# Designing a minibinder against a Planctomycetia ACT domain-containing protein

The target was an ACT domain-containing protein from Planctomycetia.

Target sequence: MVQFSIFLANRVGKMMELVKWLDEQHVRIAALAVHEASDHAVVRVVTSNANVTRSVLTEQHLTFIESDILVVALDRDHTLSDMCRFVLSAELNIRFTYPLFGWEGGPAAIALAIDDPTMAGQILRRKEFRLLGEADMPSLPV

Starting binder sequence: NDFFYRIGKMSLEELRRVAREFFAEYPDAVLFGYTKEYVERLLDEAQKARDEGREDEFFIKMTQIANALIMLILSQ

Computed backbone of the complex, before any changes:
């Protein structure tokens, strides 16, 4: 899955506009995390459509980077603690993690930013964790 | 699963109640940097942002509170 890291230098006033722009394109913001410093913010998003998200961010002249992350579904038998334990036991570095907002009837899930997403994905699939892609995330209604 | 969908739509008052009820049951819960003190600080900052009409800050704080509570609940 694609994560967008968006750099809002000196202000965070564009956040509600970003949400509105994506909503107007029927793109679901599946996950959103904000790291604030004194004069800027880094906004991380995972959406139902990375291609449209990239077009929106470019059209609005926002500074951003893309990175590869995992979206991991959780349940009673596939817990957050177990997920962390399995990837850390393989000496993989968790950079950060944040939850998905979800959708009605959808699974509990988290975004996992990790050094080696391919290896982490293999480990977690072997432990029967479900990894989600864009096709698993419903777009907003037209 | 529907609880996590709904928590992203909760009001500040609803998030404060969820936090109070969660920490009453799990007073020592911590995950990474998500602590009771962190959540309580964010709730107060969100309250102040709303009271002062700072909508963008309020939205950011509400997002951070929701994320912290979801992660803490998932860790139990």
């Amino acid at each position: 899955m694609v994560q967008f890291s968006i750099f809002l230098a000196n202000r965070v006033g564009k956040m509600m506009e970003l949400v509105k722009w994506l909503d107007e394109q029927h793109v679901r913001i599946a996950a959103l995390a904000v790291h604030e410093a004194s004069d800027h913010a880094v906004v991380r998003v995972v959406t139902s459509n990375a291609n449209v998200t990239r077009s929106v961010l470019t059209e609005q002249h926002l500074t951003f980077i893309e990175s590869d992350i995992l979206v991991v579904a959780l349940d009673r038998d596939h817990t957050l603690s177990d997920m962390c334990r399995f990837v850390l036991s393989a000496e993989l570095n968790i950079r950060f993690t944040y939850p998905l907002f979800g959708w009605e009837g959808g699974p509990a899930a988290i975004a996992l930013a990790i050094d080696d997403p391919t290896m982490a994905g293999q480990i977690l699939r072997r432990k029967e964790f479900r990894l989600l892609g864009e096709a698993d995330m419903p777009s907003l209604p037209v | 699963n529907d609880f996590f969908y709904r928590i992203g739509k909760m009001s500040l008052e609803e998030l404060r109640r969820v936090a109070r009820e969660f920490f009453a049951e799990y007073p020592d819960a911590v995950l990474f940097g998500y602590t009771k003190e962190y959540v309580e600080r964010l709730l107060d900052e969100a309250q102040k942002a709303r009271d002062e009409g700072r909508e963008d800050e309020f939205f950011i704080k509400m997002t951070q509170i929701a994320n912290a509570l979801i992660m803490l609940i998932l860790s139990q």

All structures and binding effects here were computed predictions, not measurements.

## 1. Glu55 and Phe59

With histidine in place of Glu55 and alanine in place of Phe59, the binder was predicted to bind far worse than the starting design. In its fourth helix, Phe59 had rested against target Met15, Met16 and Leu32, while Glu55 only grazed Met16. The variant could not be placed confidently. Alanine probably left this hydrophobic patch uncovered, although neither edit was tested alone.

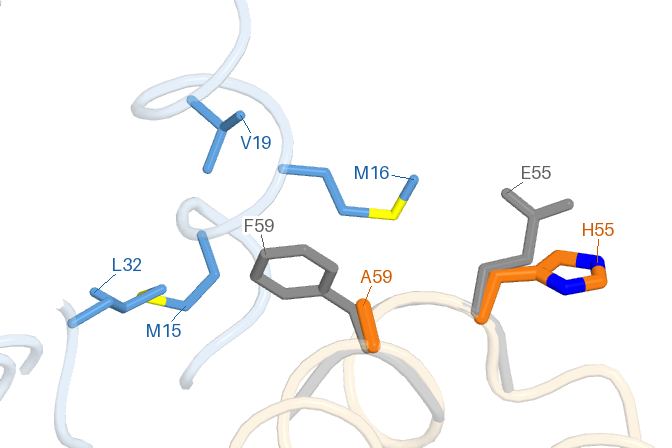
Binder His55 and Ala59 overlaid on the earlier pose near target Met15, Met16 and Leu32, with old side chains gray, new ones orange and target residues blue. In every panel, a dashed line is a polar contact in that particular model; the discussion ignores those that don't recur across predictions.

## 2. Glu55 and Leu74

Threonine in place of Glu55 and glutamate in place of Leu74 were expected to make a much weaker binder. Binder Leu74, late in helix 4, had touched the target's own Leu74. No reliable pose emerged, but putting a charge against that nonpolar side chain was plausibly costly.

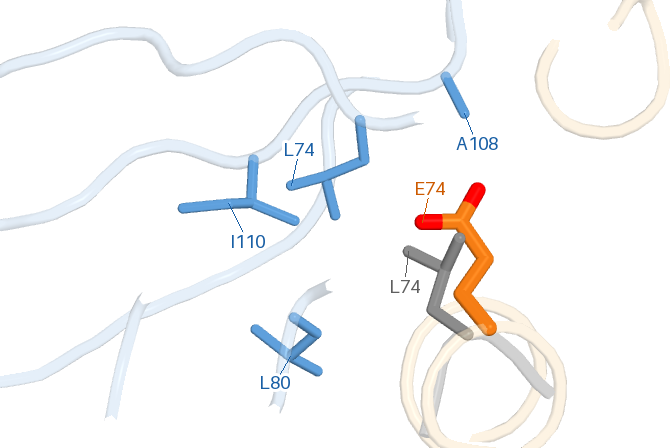
Binder Glu74 overlaid on the earlier pose near target Leu74, Leu80 and Ile110.

## 3. Phe4 and Ser75

Alanine in place of both Phe4 and Ser75 gave a design predicted to bind better, and it became the running best. In helix 1, Phe4 had contacted target Ala108, whereas Ala4 met target Phe101, as binder Ala66 and Ile70 now did too. Position 75 lost its faint contacts with target Leu80 and Ser81. The smaller residue at position 4 may have let both helices close around Phe101, though the two edits' contributions were not separated.

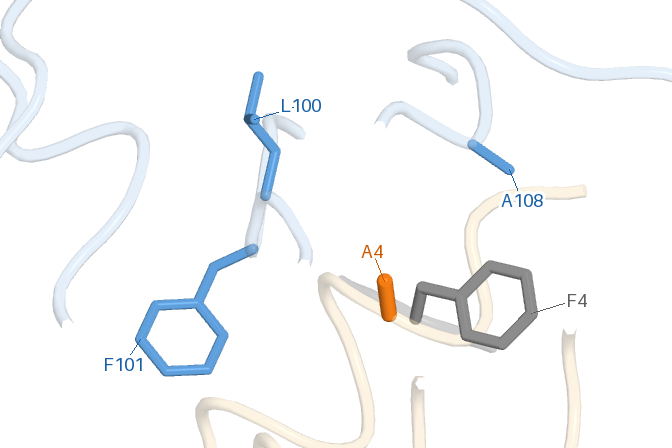
Alanine in place of binder Phe4, near target Leu100, Phe101 and Ala108.

## 4. Glu55 and Asn67

Methionine in place of Glu55, with glutamine in place of Asn67, was expected to give a far weaker binder than the new running best. Asn67, in helix 4, had hydrogen-bonded to the backbone of target Leu32 and lain against target Pro99. Glutamine's extra carbon may have misplaced the amide, but the modelled complex was too uncertain to tell.

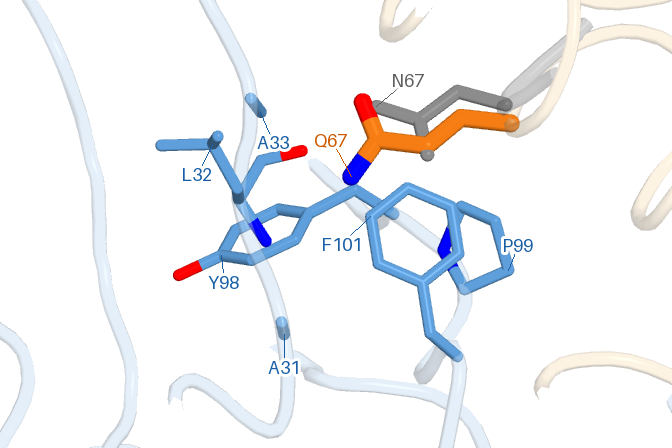
Binder Gln67 superimposed on the earlier pose near target Leu32 and Pro99.

## 5. Phe59 and Ile70

A variant with histidine in place of Phe59 and leucine in place of Ile70 was predicted to bind much worse. Phe59 had covered target Met15, Met16, Val19 and Leu32, and Ile70 had met target Pro99 and Phe101. Without a dependable pose, the more polar ring and the shifted branch both remained possible causes.

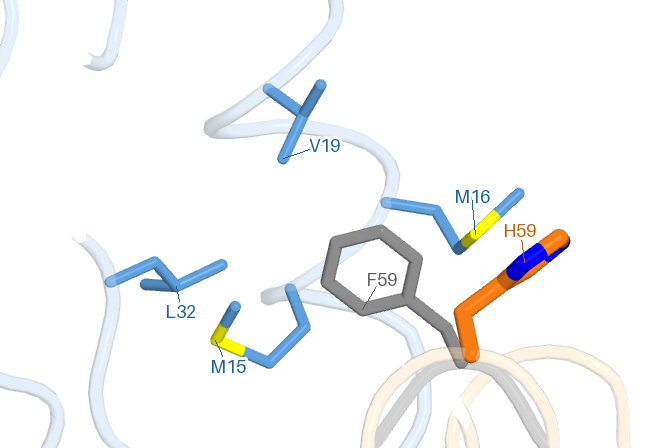
Binder His59 overlaid on the earlier pose among target Met15, Met16, Val19 and Leu32.

## 6. Phe3 and Ile60

Serine went in place of Phe3 and arginine in place of Ile60, and a much weaker binder was expected. Phe3, in helix 1, had only skimmed target Ala108, while Ile60, in helix 4, sat against target Val34 and Glu36. The variant's placement was unresolved. Arginine could in principle pair with Glu36, but its length and charge may have fitted poorly beside Val34.

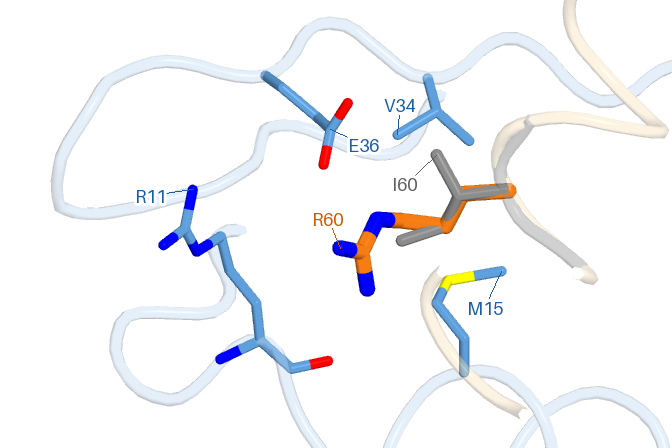
Binder Arg60 laid onto the earlier pose near target Arg11, Val34 and Glu36.

## 7. Met71 and Leu74

With leucine in place of Met71 and tyrosine in place of Leu74, the design was predicted to bind far worse. Met71 had reached target Tyr98, Pro99 and Ile110, and binder Leu74 had touched target Leu74 and Ile110. No trustworthy pose was found. Both replacements were largely hydrophobic, suggesting that shape also mattered here.

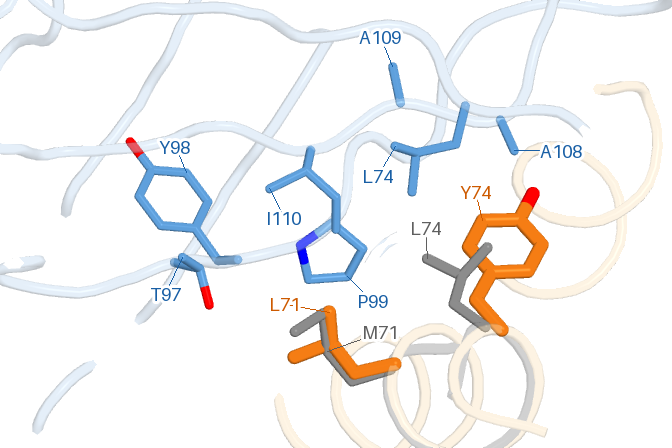
Binder Leu71 and Tyr74 overlaid on the earlier pose near target Leu74, Tyr98, Pro99 and Ile110.

## 8. Asn67 and Ile70

Histidine in place of Asn67 and asparagine in place of Ile70 were expected to yield a far weaker binder. Histidine may have disrupted Asn67's hydrogen bond to target Leu32, while a polar amide probably suited target Pro99 and Phe101 less well than isoleucine had. The model was too uncertain to confirm either idea.

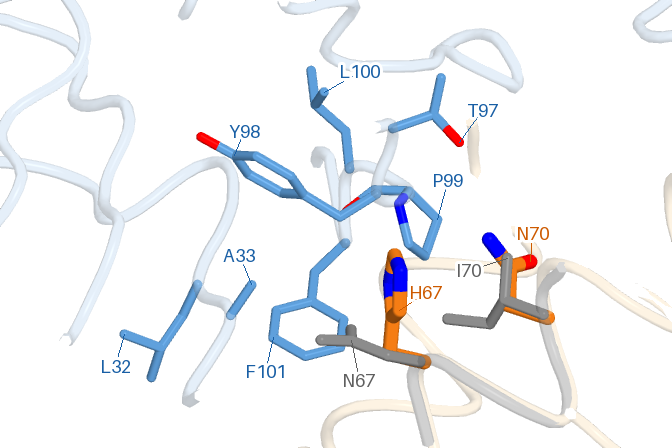
Binder His67 and Asn70 superimposed on the earlier pose near target Leu32, Pro99 and Phe101.

## 9. Asn1 and Tyr5

The design carrying valine in place of Asn1 and isoleucine in place of Tyr5 was predicted to bind much worse. Terminal Asn1 had made only glancing contact, but Tyr5, in helix 1, had shared a backbone hydrogen bond with target Phe101 and leaned on target Trp103 and Glu104. The variant lacked a convincing pose; isoleucine perhaps could not replace the broad aromatic face against this loop.

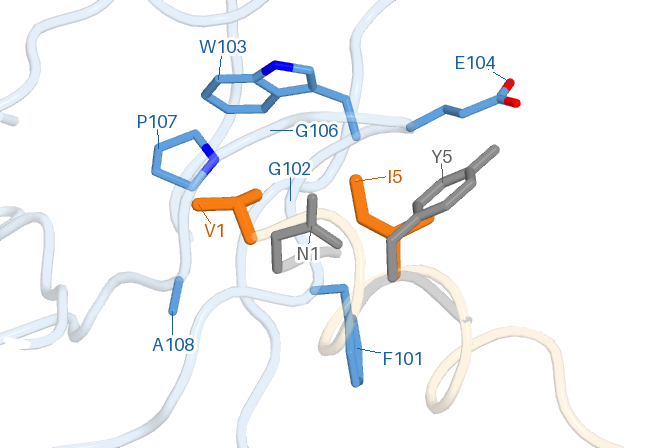
Binder Val1 and Ile5 overlaid on the earlier pose near target Phe101, Trp103 and Pro107.

## 10. Phe32 and Lys61

Putting methionine in place of Phe32 and arginine in place of Lys61 was expected to produce a much weaker binder. Phe32, in a binder loop, had brushed target Cys84 and Thr97, and Lys61, in helix 4, had formed a salt bridge with target Glu36. The variant could not be positioned reliably. Since arginine kept the charge, these contacts did not readily explain the loss.

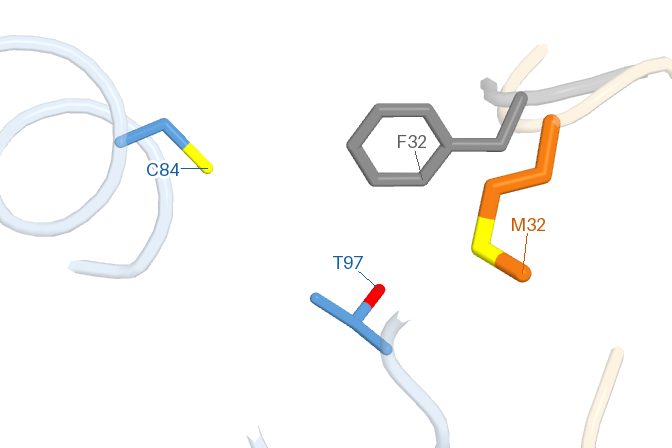
Binder Met32 laid onto the earlier pose near target Cys84 and Thr97.

## 11. Phe32 and Phe59

With leucine in place of both Phe32 and Phe59, the binder was predicted to bind far worse. Its pose was uncertain. Leucine may have been too small for the patch around target Met15 and Met16, but this trial and the previous one both removed Phe32, whose light contacts may have understated its importance.

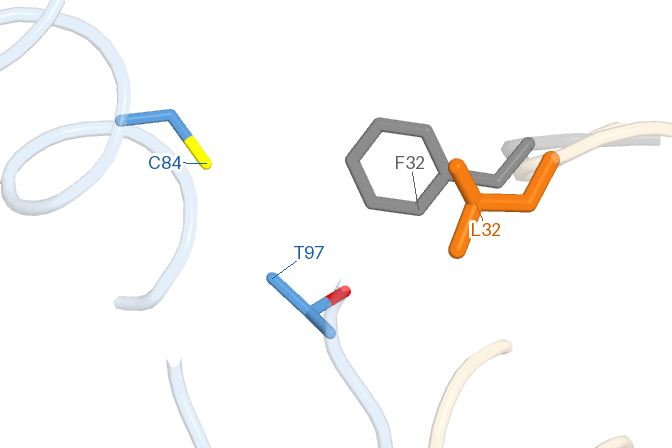
Binder Leu32 overlaid on the earlier pose near target Cys84 and Thr97.

## 12. Tyr5 and Glu57

Tryptophan in place of Tyr5 and methionine in place of Glu57 were expected to make a stronger binder, and both were carried forward. Trp5 kept the backbone bond to target Phe101 and the contacts with Trp103 and Glu104. In helix 4, Met57 grazed target Glu36, where Glu57 had lacked a steady partner. A broader ring, or one less negative charge near Glu36, could have accounted for the gain.

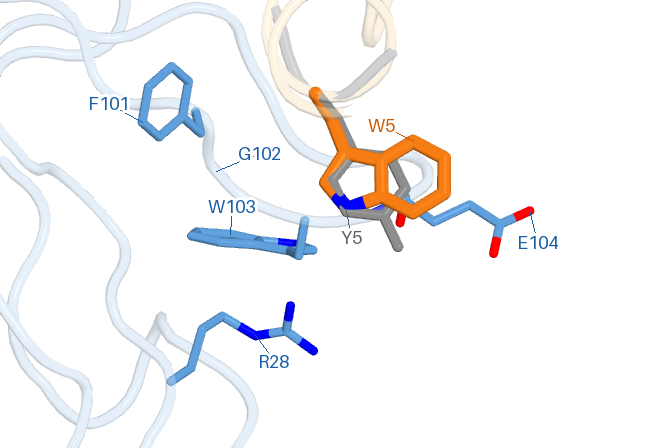
Tryptophan in place of binder Tyr5, beside target Phe101, Trp103 and Glu104.

## 13. Glu55 and Leu74

Aspartate in place of Glu55 and glutamate in place of Leu74 gave a variant predicted to bind much worse than the updated running best. Glu55 had by then settled against target Met16, and binder Leu74 still met target Leu74. No credible pose resulted. The echo of trial 2 pointed toward the charge at position 74, although both trials also changed Glu55.

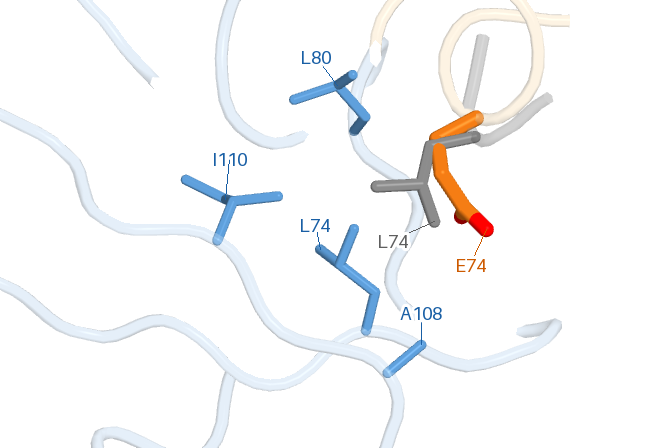
Glutamate in place of binder Leu74, near target Leu74, Leu80 and Ile110.

## 14. Lys9

With arginine in place of Lys9 as its only edit, the design was predicted to bind better and became the running best. Neither residue at this helix 1 position contacted the target consistently. Binder Asn67 gained a contact with target Phe101, hinting at an indirect effect, but the cause remained unclear.

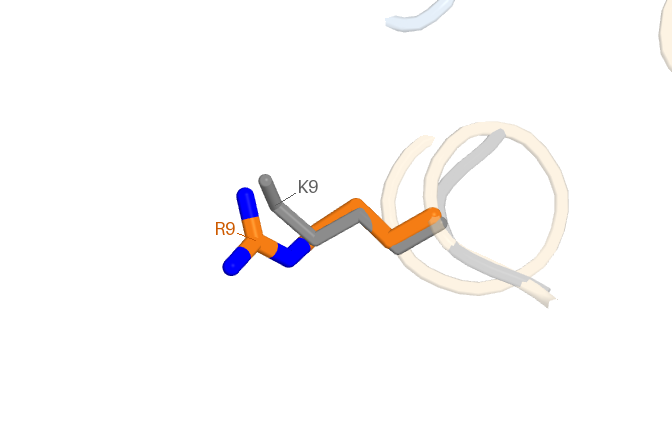
Arginine in place of binder Lys9, with no target residue close enough to draw.

## 15. Asp56 and Ile60

Phenylalanine in place of both Asp56 and Ile60 was expected to give a far weaker binder. In helix 4, position 56 kept target Val12 and Met16 but lost Gly13, while position 60 exchanged target Val12 for Ala41. Binder Phe59 also lost target Met15 and Val19, and binder Asp2 stopped packing against target Gly105. The added rings may have crowded Phe59 partly off its patch.

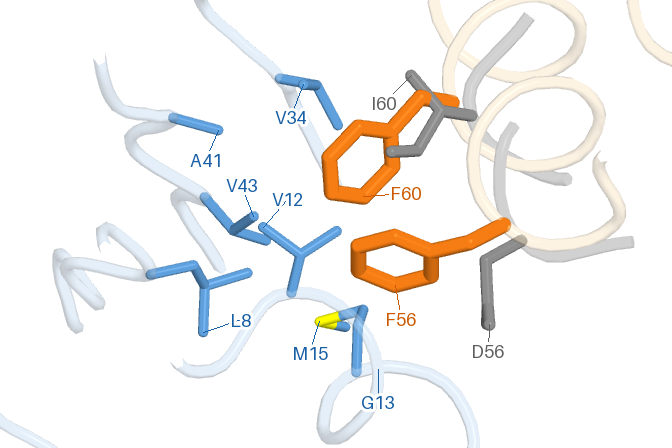
Binder Phe56 and Phe60 near target Val12, Gly13, Met15, Val34 and Ala41.

## 16. Ile60 and Gln64

Valine in place of Ile60 and leucine in place of Gln64 left predicted binding about the same, and the running best stood. Val60 retained target Val12 but lost Met15 and Val34. One helical turn along, Leu64 traded glutamine's hydrogen bonds to target Glu36 and the Val34 backbone for packing against Val34, and binder Thr63 gained target Met15. The new nonpolar contacts may have offset the losses.

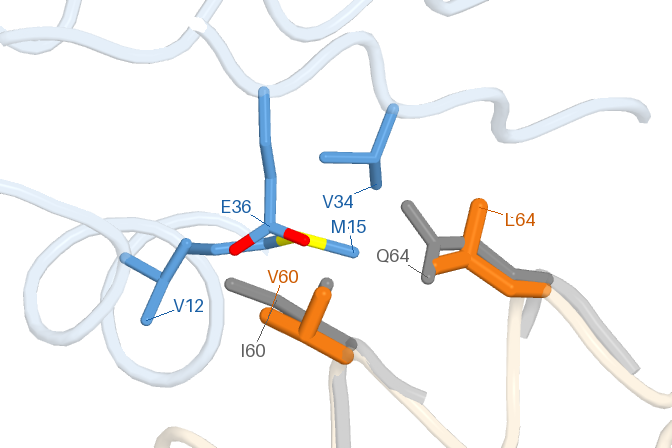
Binder Val60 and Leu64 near target Val12, Met15, Val34 and Glu36.

## 17. Phe59

Tyrosine in place of Phe59 was expected to make a weaker binder and was not kept. The ring still met target Met15, Met16, Val19 and Leu32, so lost contacts were not the explanation. The added hydroxyl was probably unfavorable in these hydrophobic surroundings.

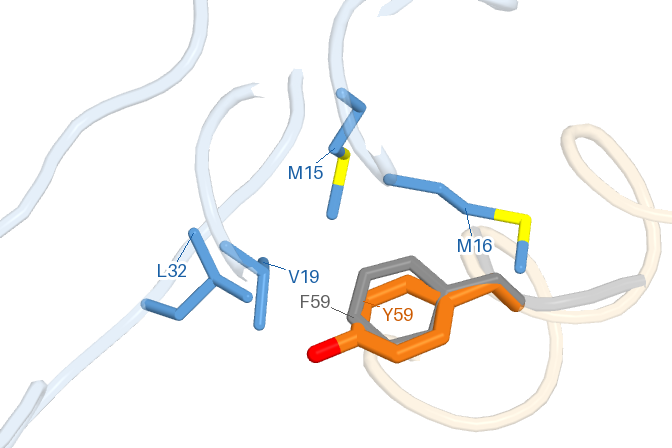
Tyrosine in place of binder Phe59, among target Met15, Met16, Val19 and Leu32.

## What the predictions favored

The overall best design came from trial 14. It carried Ala4, Trp5, Arg9, Met57 and Ala75, had a confidently modelled interface, and was predicted to bind far better than the start.

Final binder sequence: NDFAWRIGRMSLEELRRVAREFFAEYPDAVLFGYTKEYVERLLDEAQKARDEGREDMFFIKMTQIANALIMLILAQ

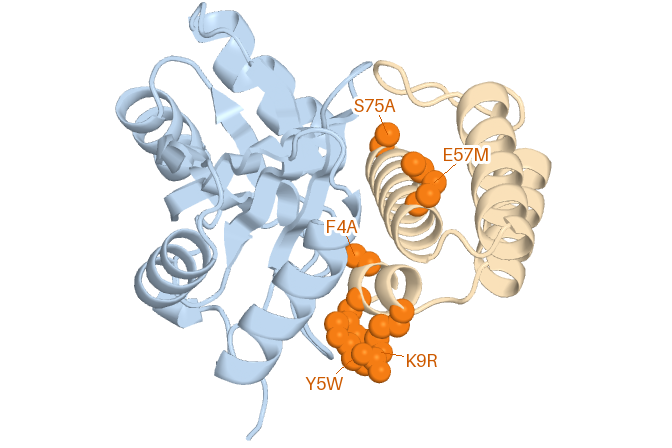
The final complex, with the target pale blue, the binder pale orange and side chains that differ from the start as orange spheres.

The predictions favored preserving the hydrophobic face of binder helix 4. Phenylalanine at position 59 suited target Met15, Met16, Val19 and Leu32; every variant with a smaller or more polar residue there fared worse, though only tyrosine was tested alone. Binder Ile60 met target Val12, Met15 and Val34, Ile70 and Met71 covered target Pro99, and Leu74 met its namesake. Binder Asn67 supplied a short amide for the target Leu32 backbone, and Lys61 a positive charge for target Glu36, while Gln64's hydrogen bonds appeared replaceable alongside Val60.

The predicted gains came around this core: a small residue at binder position 4 beside target Phe101 and a large aromatic at position 5 against target Trp103, each introduced with a second edit, and arginine at position 9. With the caution that paired edits blurred the causes, the predictions argued against charge at binder positions 60 and 74, bulky rings at 56 and 60 together, and replacing Phe32, Glu55, Asn67, Ile70 or Met71.